# An antibody against the helical face of a HEPN domain protein

The surface this antibody covers is mostly helical, with a short protruding loop and a mix of aromatic and charged side chains. It belongs to a HEPN domain-containing protein from a Candidatus Bathyarchaeota archaeon.

Target sequence: MSEAKPSGDDYLFEIAVFLATSALNCMDEPHLYGPFRLLDALSKIVDLPKYAPCLKEDPFLQRIKAIVDEKKFLIMYNVEEFRRAIDEVVKMLAKELKRRYLETSDKEK

Starting antibody variable domains: VH: QVQLQQSGPGLVKPSGTLSLTCAVSGASILLNYLRSWVRQSPGRGLEWIGGILDSDNIVYSPSLKSRVTMSVDQPKNQFSLHLTSVTAADTAVYYCAREYRRIMYWGQGTLVTVSS VL: DIQLTQSPSSLSVSVGDRVTITCRASQAIYKELAWYQQKPGKAPKLLLYAADKLASGVPSRFSGSGSGTDFTLTISSLQPEDFATYYCQHDILALFFGGGTKVEIK

The structures and binding effects described here are computed, not measured. Numbering runs sequentially along each chain, without an antibody numbering scheme. Antibody residues are marked heavy or light, and all others belong to the target. Each variant is built on, and compared with, the best design so far.

## Around the Glu29–Pro30 loop

What happens with heavy Arg102Pro + light Leu93Tyr? The arginine lies against Asp28, Glu29 and Pro30, while the leucine contacts Phe36 and Met76 and hydrogen-bonds to Tyr33 through its backbone. Predicted affinity falls. The tyrosine preserves those contacts, but proline only grazes Asp28, and heavy Asp56 loses its salt bridge to Lys44. Reduced coverage of the loop may contribute.

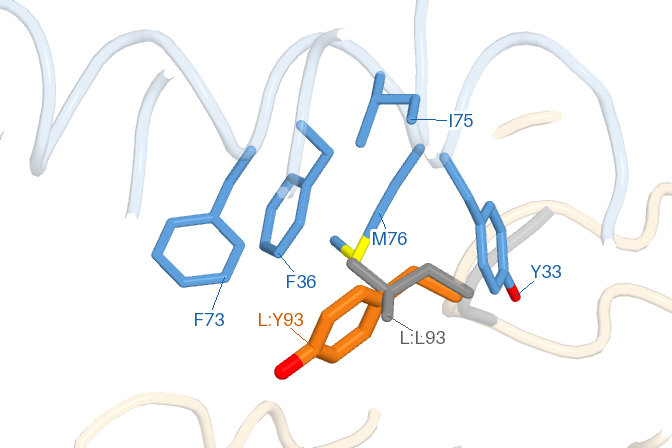
Light Leu93Tyr beside target Tyr33, Phe36 and Met76, with the old side chain gray, the new one orange and target residues blue. Each close-up shows one of several predicted models, with close polar atoms joined by dashes; the description keeps to bonds found in a majority of the models.

How about heavy Arg101Asp + Arg102Tyr, replacing both a salt bridge to Asp28 and the arginine along the loop? Computed binding is essentially unchanged, and the starting design stays. The aspartate puts like charges together, while the tyrosine hydrogen-bonds to the backbones of Asp28 and Glu29. A loss and a gain may be cancelling.

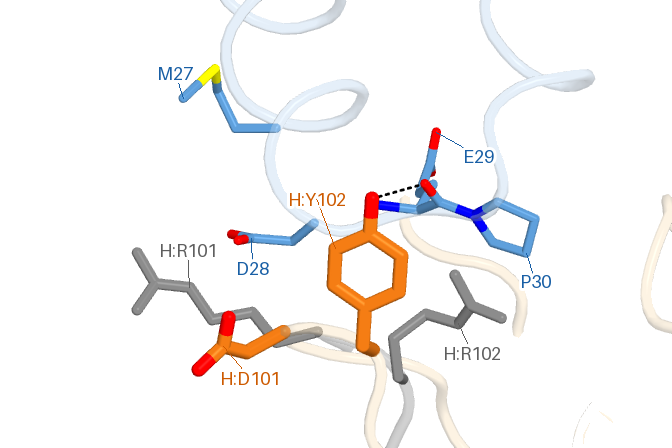
Heavy Arg101Asp + Arg102Tyr with target Asp28, Glu29 and Pro30.

Does light Glu32Asp matter, given that this CDR1 glutamate touches Pro30 and hydrogen-bonds to His31? Predicted affinity holds level, and the mutation is not kept. The shorter acid hardly reaches either residue, but light Leu93 gains contact with Ile75, perhaps compensating.

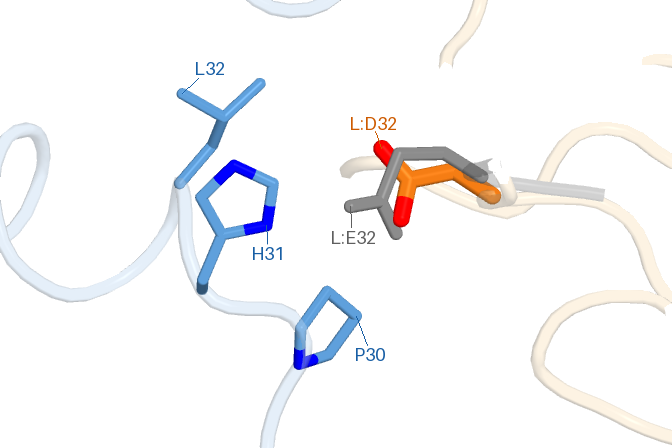
Light Glu32Asp near target Pro30, His31 and Leu32.

What of heavy Leu30Tyr + Arg102Tyr, changing a leucine that just brushes Thr21 along with the loop-covering arginine? The modelled interaction gets stronger, making this the best design so far. Heavy Tyr30 remains peripheral, while heavy Tyr102 forms a backbone-to-backbone hydrogen bond with Asp28. The light chain adds hydrogen bonds to the His31 and Val79 backbones. Better backbone pairing could explain the gain, though neither mutation is tested alone.

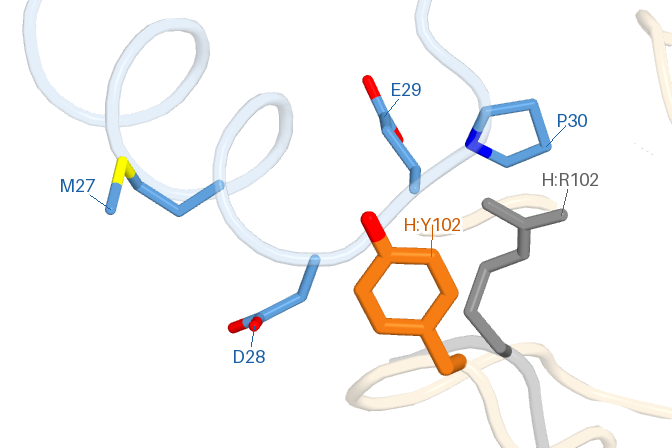
Heavy Arg102Tyr alongside target Asp28, Glu29 and Pro30.

## The helices and the rim

Where does heavy Tyr33Lys + Asn57Ser lead? The tyrosine rests on Asn25, and the CDR2 asparagine touches Phe36 while hydrogen-bonding to Asp40 and Lys72. This variant is far less likely to bind, by the model. No reliable bound arrangement emerges, so new contacts cannot be read. Serine may be too short to bridge both partners, and lysine lacks the ring's broad surface.

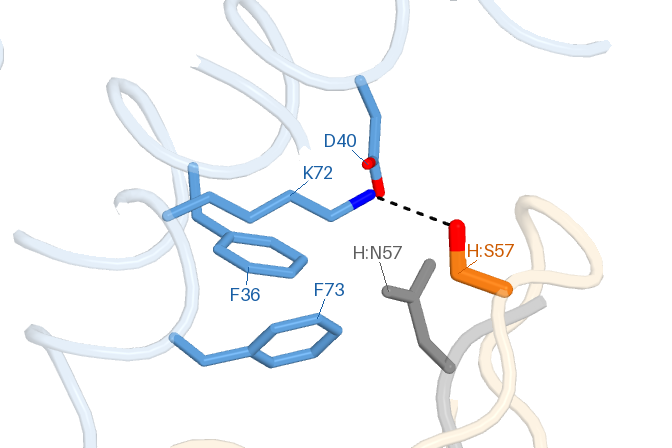
Heavy Asn57Ser with target Phe36, Asp40 and Lys72.

And heavy Arg101Glu + light Ala94Ser, where the arginine pairs with Asp28 and the alanine skims Met76? Computed binding goes down. The serine is equally marginal, but glutamate sets a negative charge beside Asp28, and several light-chain hydrogen bonds disappear. Repulsion is a plausible cause, one that the accompanying tyrosine may have masked in the earlier aspartate variant.

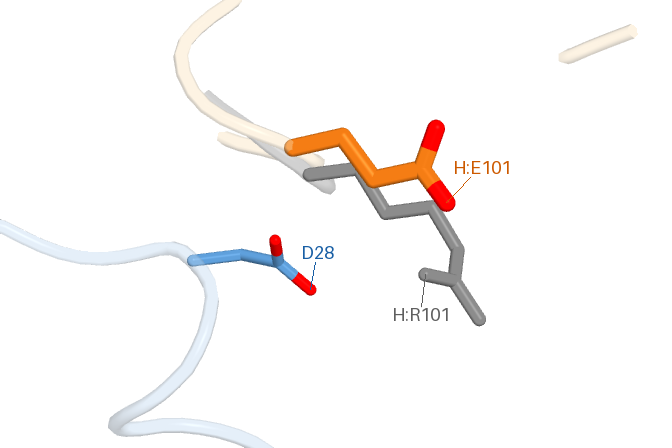
Heavy Arg101Glu next to target Asp28.

What follows from heavy Val59Thr + light Tyr30Gln? The valine contacts Phe73 and Met76; the tyrosine touches His31, Leu32 and Val79 and hydrogen-bonds to Arg83. The modelled interaction is about as strong as before, and neither mutation is carried forward. Threonine, shaped like valine, keeps both contacts. Glutamine covers less surface but hydrogen-bonds to His31, which may offset the loss.

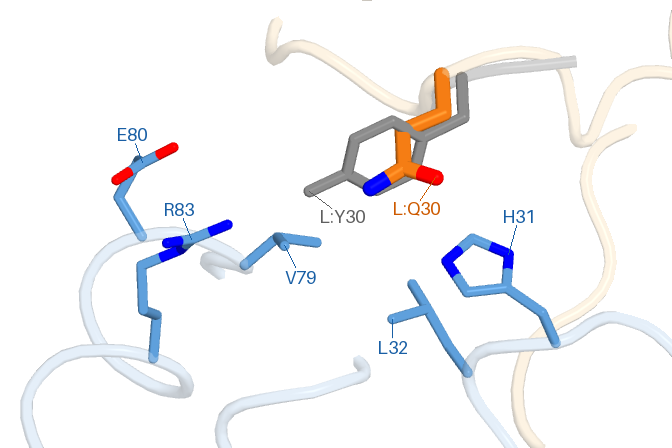
Light Tyr30Gln among target His31, Leu32, Val79 and Arg83.

Can the model tell isomers apart in heavy Leu31Ile + light Ile92Leu? The leucine sits on Thr21 and Leu24, the isoleucine on Leu32, Tyr33 and Ile75. The pair is expected to reduce affinity. Light Leu92 retains all three partners, whereas heavy Ile31 loses Leu24, possibly because it branches closer to the backbone.

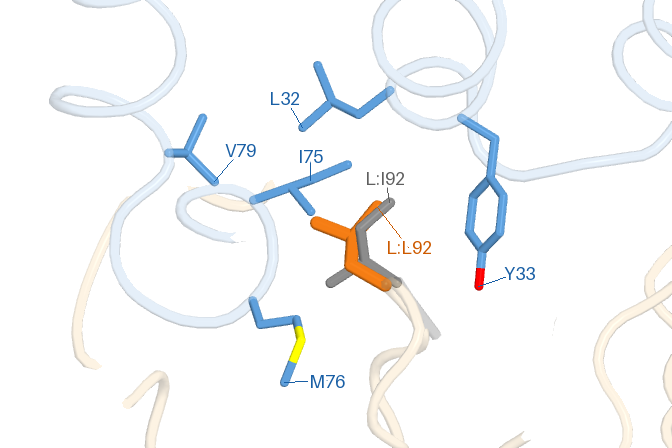
Light Ile92Leu facing target Leu32, Tyr33 and Ile75.

What does light Ile92Leu do alone against those same three residues? Predicted affinity barely moves, and isoleucine stays. The patch seems to accept either shape, which points to heavy Leu31Ile as the likely cost in the previous pair.

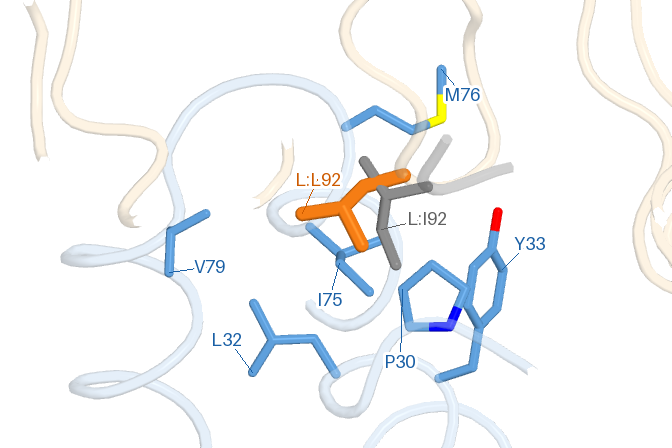
Light Ile92Leu with target Pro30, Leu32, Tyr33 and Ile75.

## Heavy CDR3 at the acidic patch

How does heavy Glu99Arg + light Glu32Asp fare? The heavy glutamate lies near the like-charged Glu29, and the light one touches Pro30 and hydrogen-bonds to His31. Computed binding goes up, and both mutations are carried forward. The arginine settles against Pro30, heavy Tyr33 gains contact with Glu29, and the aspartate now maintains the His31 bonds. Since light Glu32Asp alone was neutral in the starting design, relief of charge repulsion at heavy position 99 is the likelier explanation.

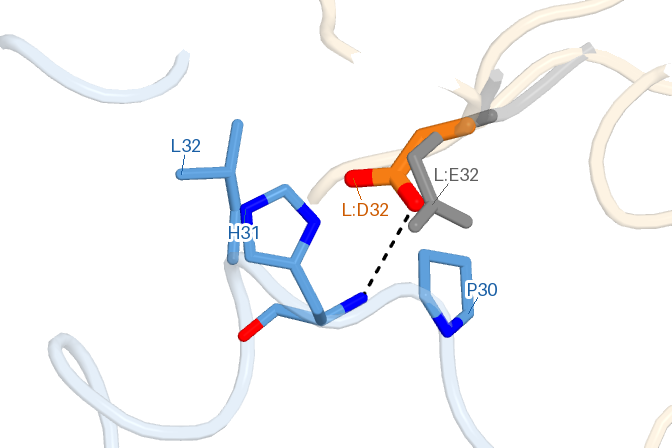
Light Glu32Asp beside target Pro30 and His31.

What about heavy Tyr102Leu, now that this ring has only a glancing contact with Asp28? Predicted affinity rises, giving a new best design so far. Leucine fits against Asp28, and light Gln27 gains contact with Val79. The smaller side chain may sit more comfortably in the remodelled loop.

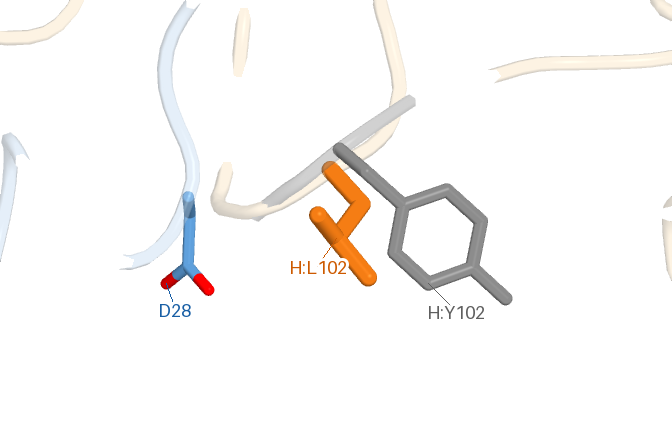
Heavy Tyr102Leu at target Asp28.

## The aromatic patch and its borders

What comes of heavy Leu53Phe, at a CDR2 position touching Tyr33, Phe36 and Arg37? The modelled interaction gets much weaker. Phenylalanine keeps the same partners, but heavy Leu31 loses Leu24, heavy Tyr33 loses Glu29 and heavy Asn57 loses Phe36. The larger ring probably pushes its neighbours off the surface.

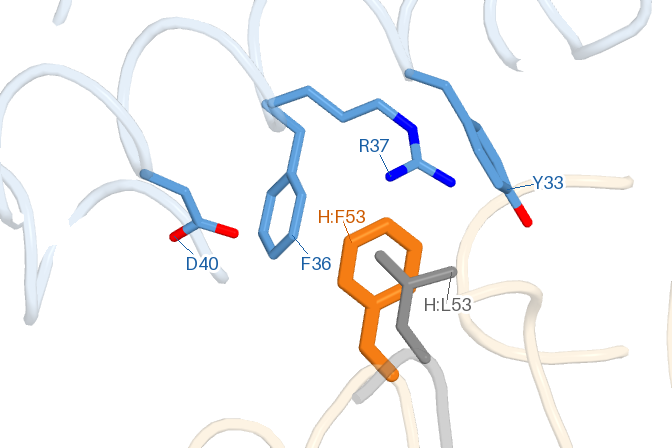
Heavy Leu53Phe against target Tyr33, Phe36 and Arg37.

How does the interface respond to light Asp32Gly + Asp91Asn, whose original acids hydrogen-bond to His31 and Tyr33, respectively? Computed binding drops sharply. Glycine makes no lasting contact, and asparagine merely brushes Pro30. Losing both polar anchors is the probable reason, though their shares cannot be separated.

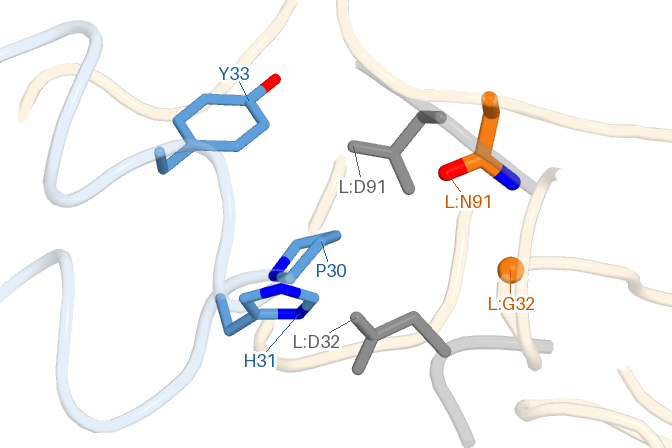
Light Asp32Gly + Asp91Asn near target Pro30, His31 and Tyr33.

What about heavy Leu31Phe + light Asp32Glu, enlarging the residue on Thr21 and Leu24 and the one bonded to His31? The variant is less likely to bind, by the model. Both replacements keep their partners, and light Gln27 loses some contact with Val79. These contacts offer no clear explanation.

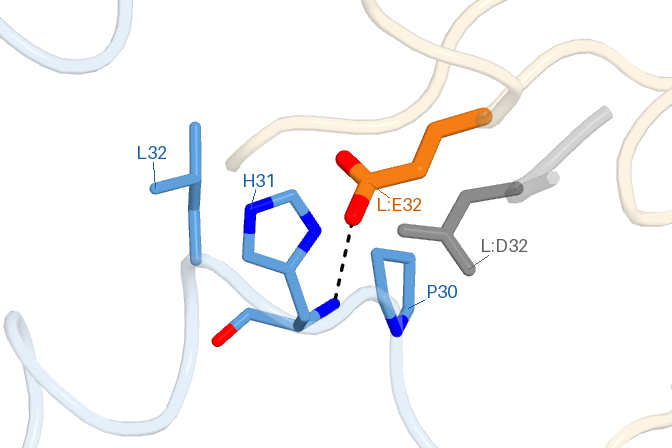
Light Asp32Glu with target Pro30 and His31.

How does light Leu93Phe do, where leucine contacts Phe36, Phe73 and Met76 and its backbone bonds to Tyr33? Predicted affinity falls. Those contacts survive, but light Asp32 loses its bond to the His31 backbone and light Ile92 loses Leu32. An aromatic ring may crowd this site, which would also fit the earlier tyrosine variant.

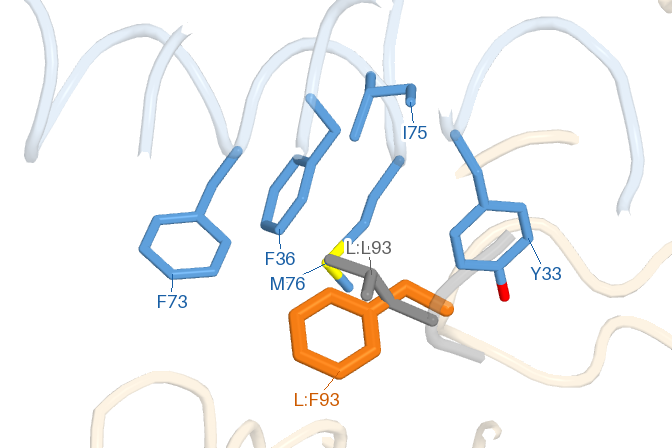
Light Leu93Phe amid target Tyr33, Phe36, Phe73 and Met76.

What results from heavy Val59Asn + Arg99Glu, with the valine on Phe73 and Met76 and the arginine on Pro30? The pair is expected to reduce affinity greatly. Asparagine still touches both partners, while glutamate makes only faint contact around the loop. Returning an acid near Asp28 and Glu29 probably hurts, and an amide may suit the hydrophobic patch less well than valine or threonine.

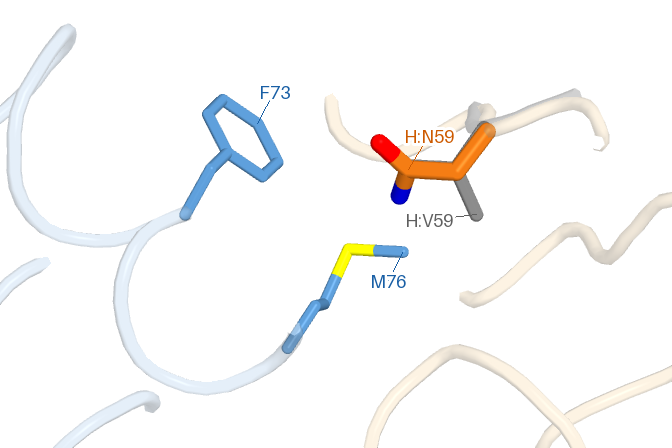
Heavy Val59Asn by target Phe73 and Met76.

And light Asp91Gly + Leu93Phe, changing two residues that both hydrogen-bond to Tyr33? Computed binding goes down steeply. Both bonds vanish and the antibody shifts, pulling heavy Leu31 off Thr21 and Leu24 and breaking the backbone bond from heavy Asn32 to Arg37. The loss exceeds that of light Leu93Phe alone, suggesting that the aspartate helps hold the antibody in place.

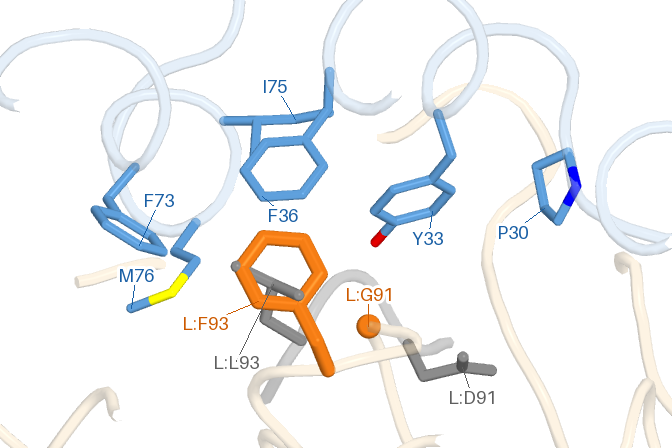
Light Asp91Gly + Leu93Phe around target Tyr33, Phe36 and Met76.

## What this surface asks of a binder

The best design overall carries heavy Leu30Tyr + Glu99Arg + Arg102Leu and light Glu32Asp. Its predicted affinity is far higher than that of the start, and its interface is modelled with confidence.

Final sequences: VH: QVQLQQSGPGLVKPSGTLSLTCAVSGASIYLNYLRSWVRQSPGRGLEWIGGILDSDNIVYSPSLKSRVTMSVDQPKNQFSLHLTSVTAADTAVYYCARRYRLIMYWGQGTLVTVSS VL: DIQLTQSPSSLSVSVGDRVTITCRASQAIYKDLAWYQQKPGKAPKLLLYAADKLASGVPSRFSGSGSGTDFTLTISSLQPEDFATYYCQHDILALFFGGGTKVEIK

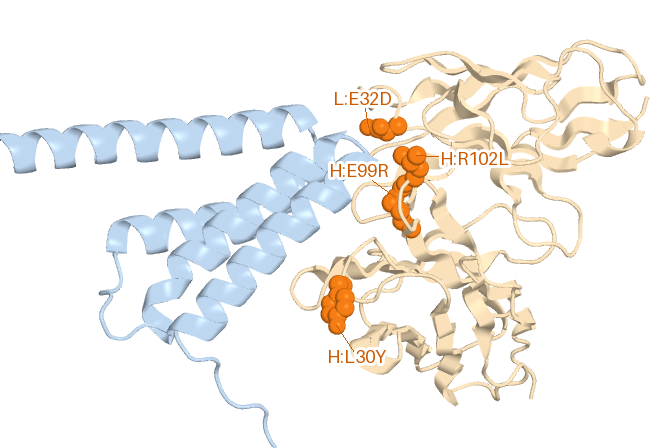
The final complex, with the target pale blue, the antibody pale orange and side chains that differ from the start as orange spheres.

Near Asp28, Glu29 and Pro30, the predictions favor arginine at heavy 99 and 101 and leucine at heavy 102. On the hydrophobic surfaces they favor aliphatic side chains of moderate size: leucine at heavy 31, heavy 53 and light 93, with valine or threonine at heavy 59 and isoleucine or leucine at light 92.

The modelled interface also rests on polar anchors: light Asp32 to His31, light Asp91 to Tyr33, and heavy Asn57 to Asp40 and Lys72. Heavy Tyr33 covers Asn25 and Glu29, and heavy Asp56 pairs with Lys44. Evidence for these comes from paired mutations or contacts alone, so their individual worth is less certain.

The predictions argue against acids at heavy 99 or 101, against stripping away the anchors, and against aromatic rings at heavy 53 or light 93, where a residue can keep its own contacts while its neighbours lose theirs.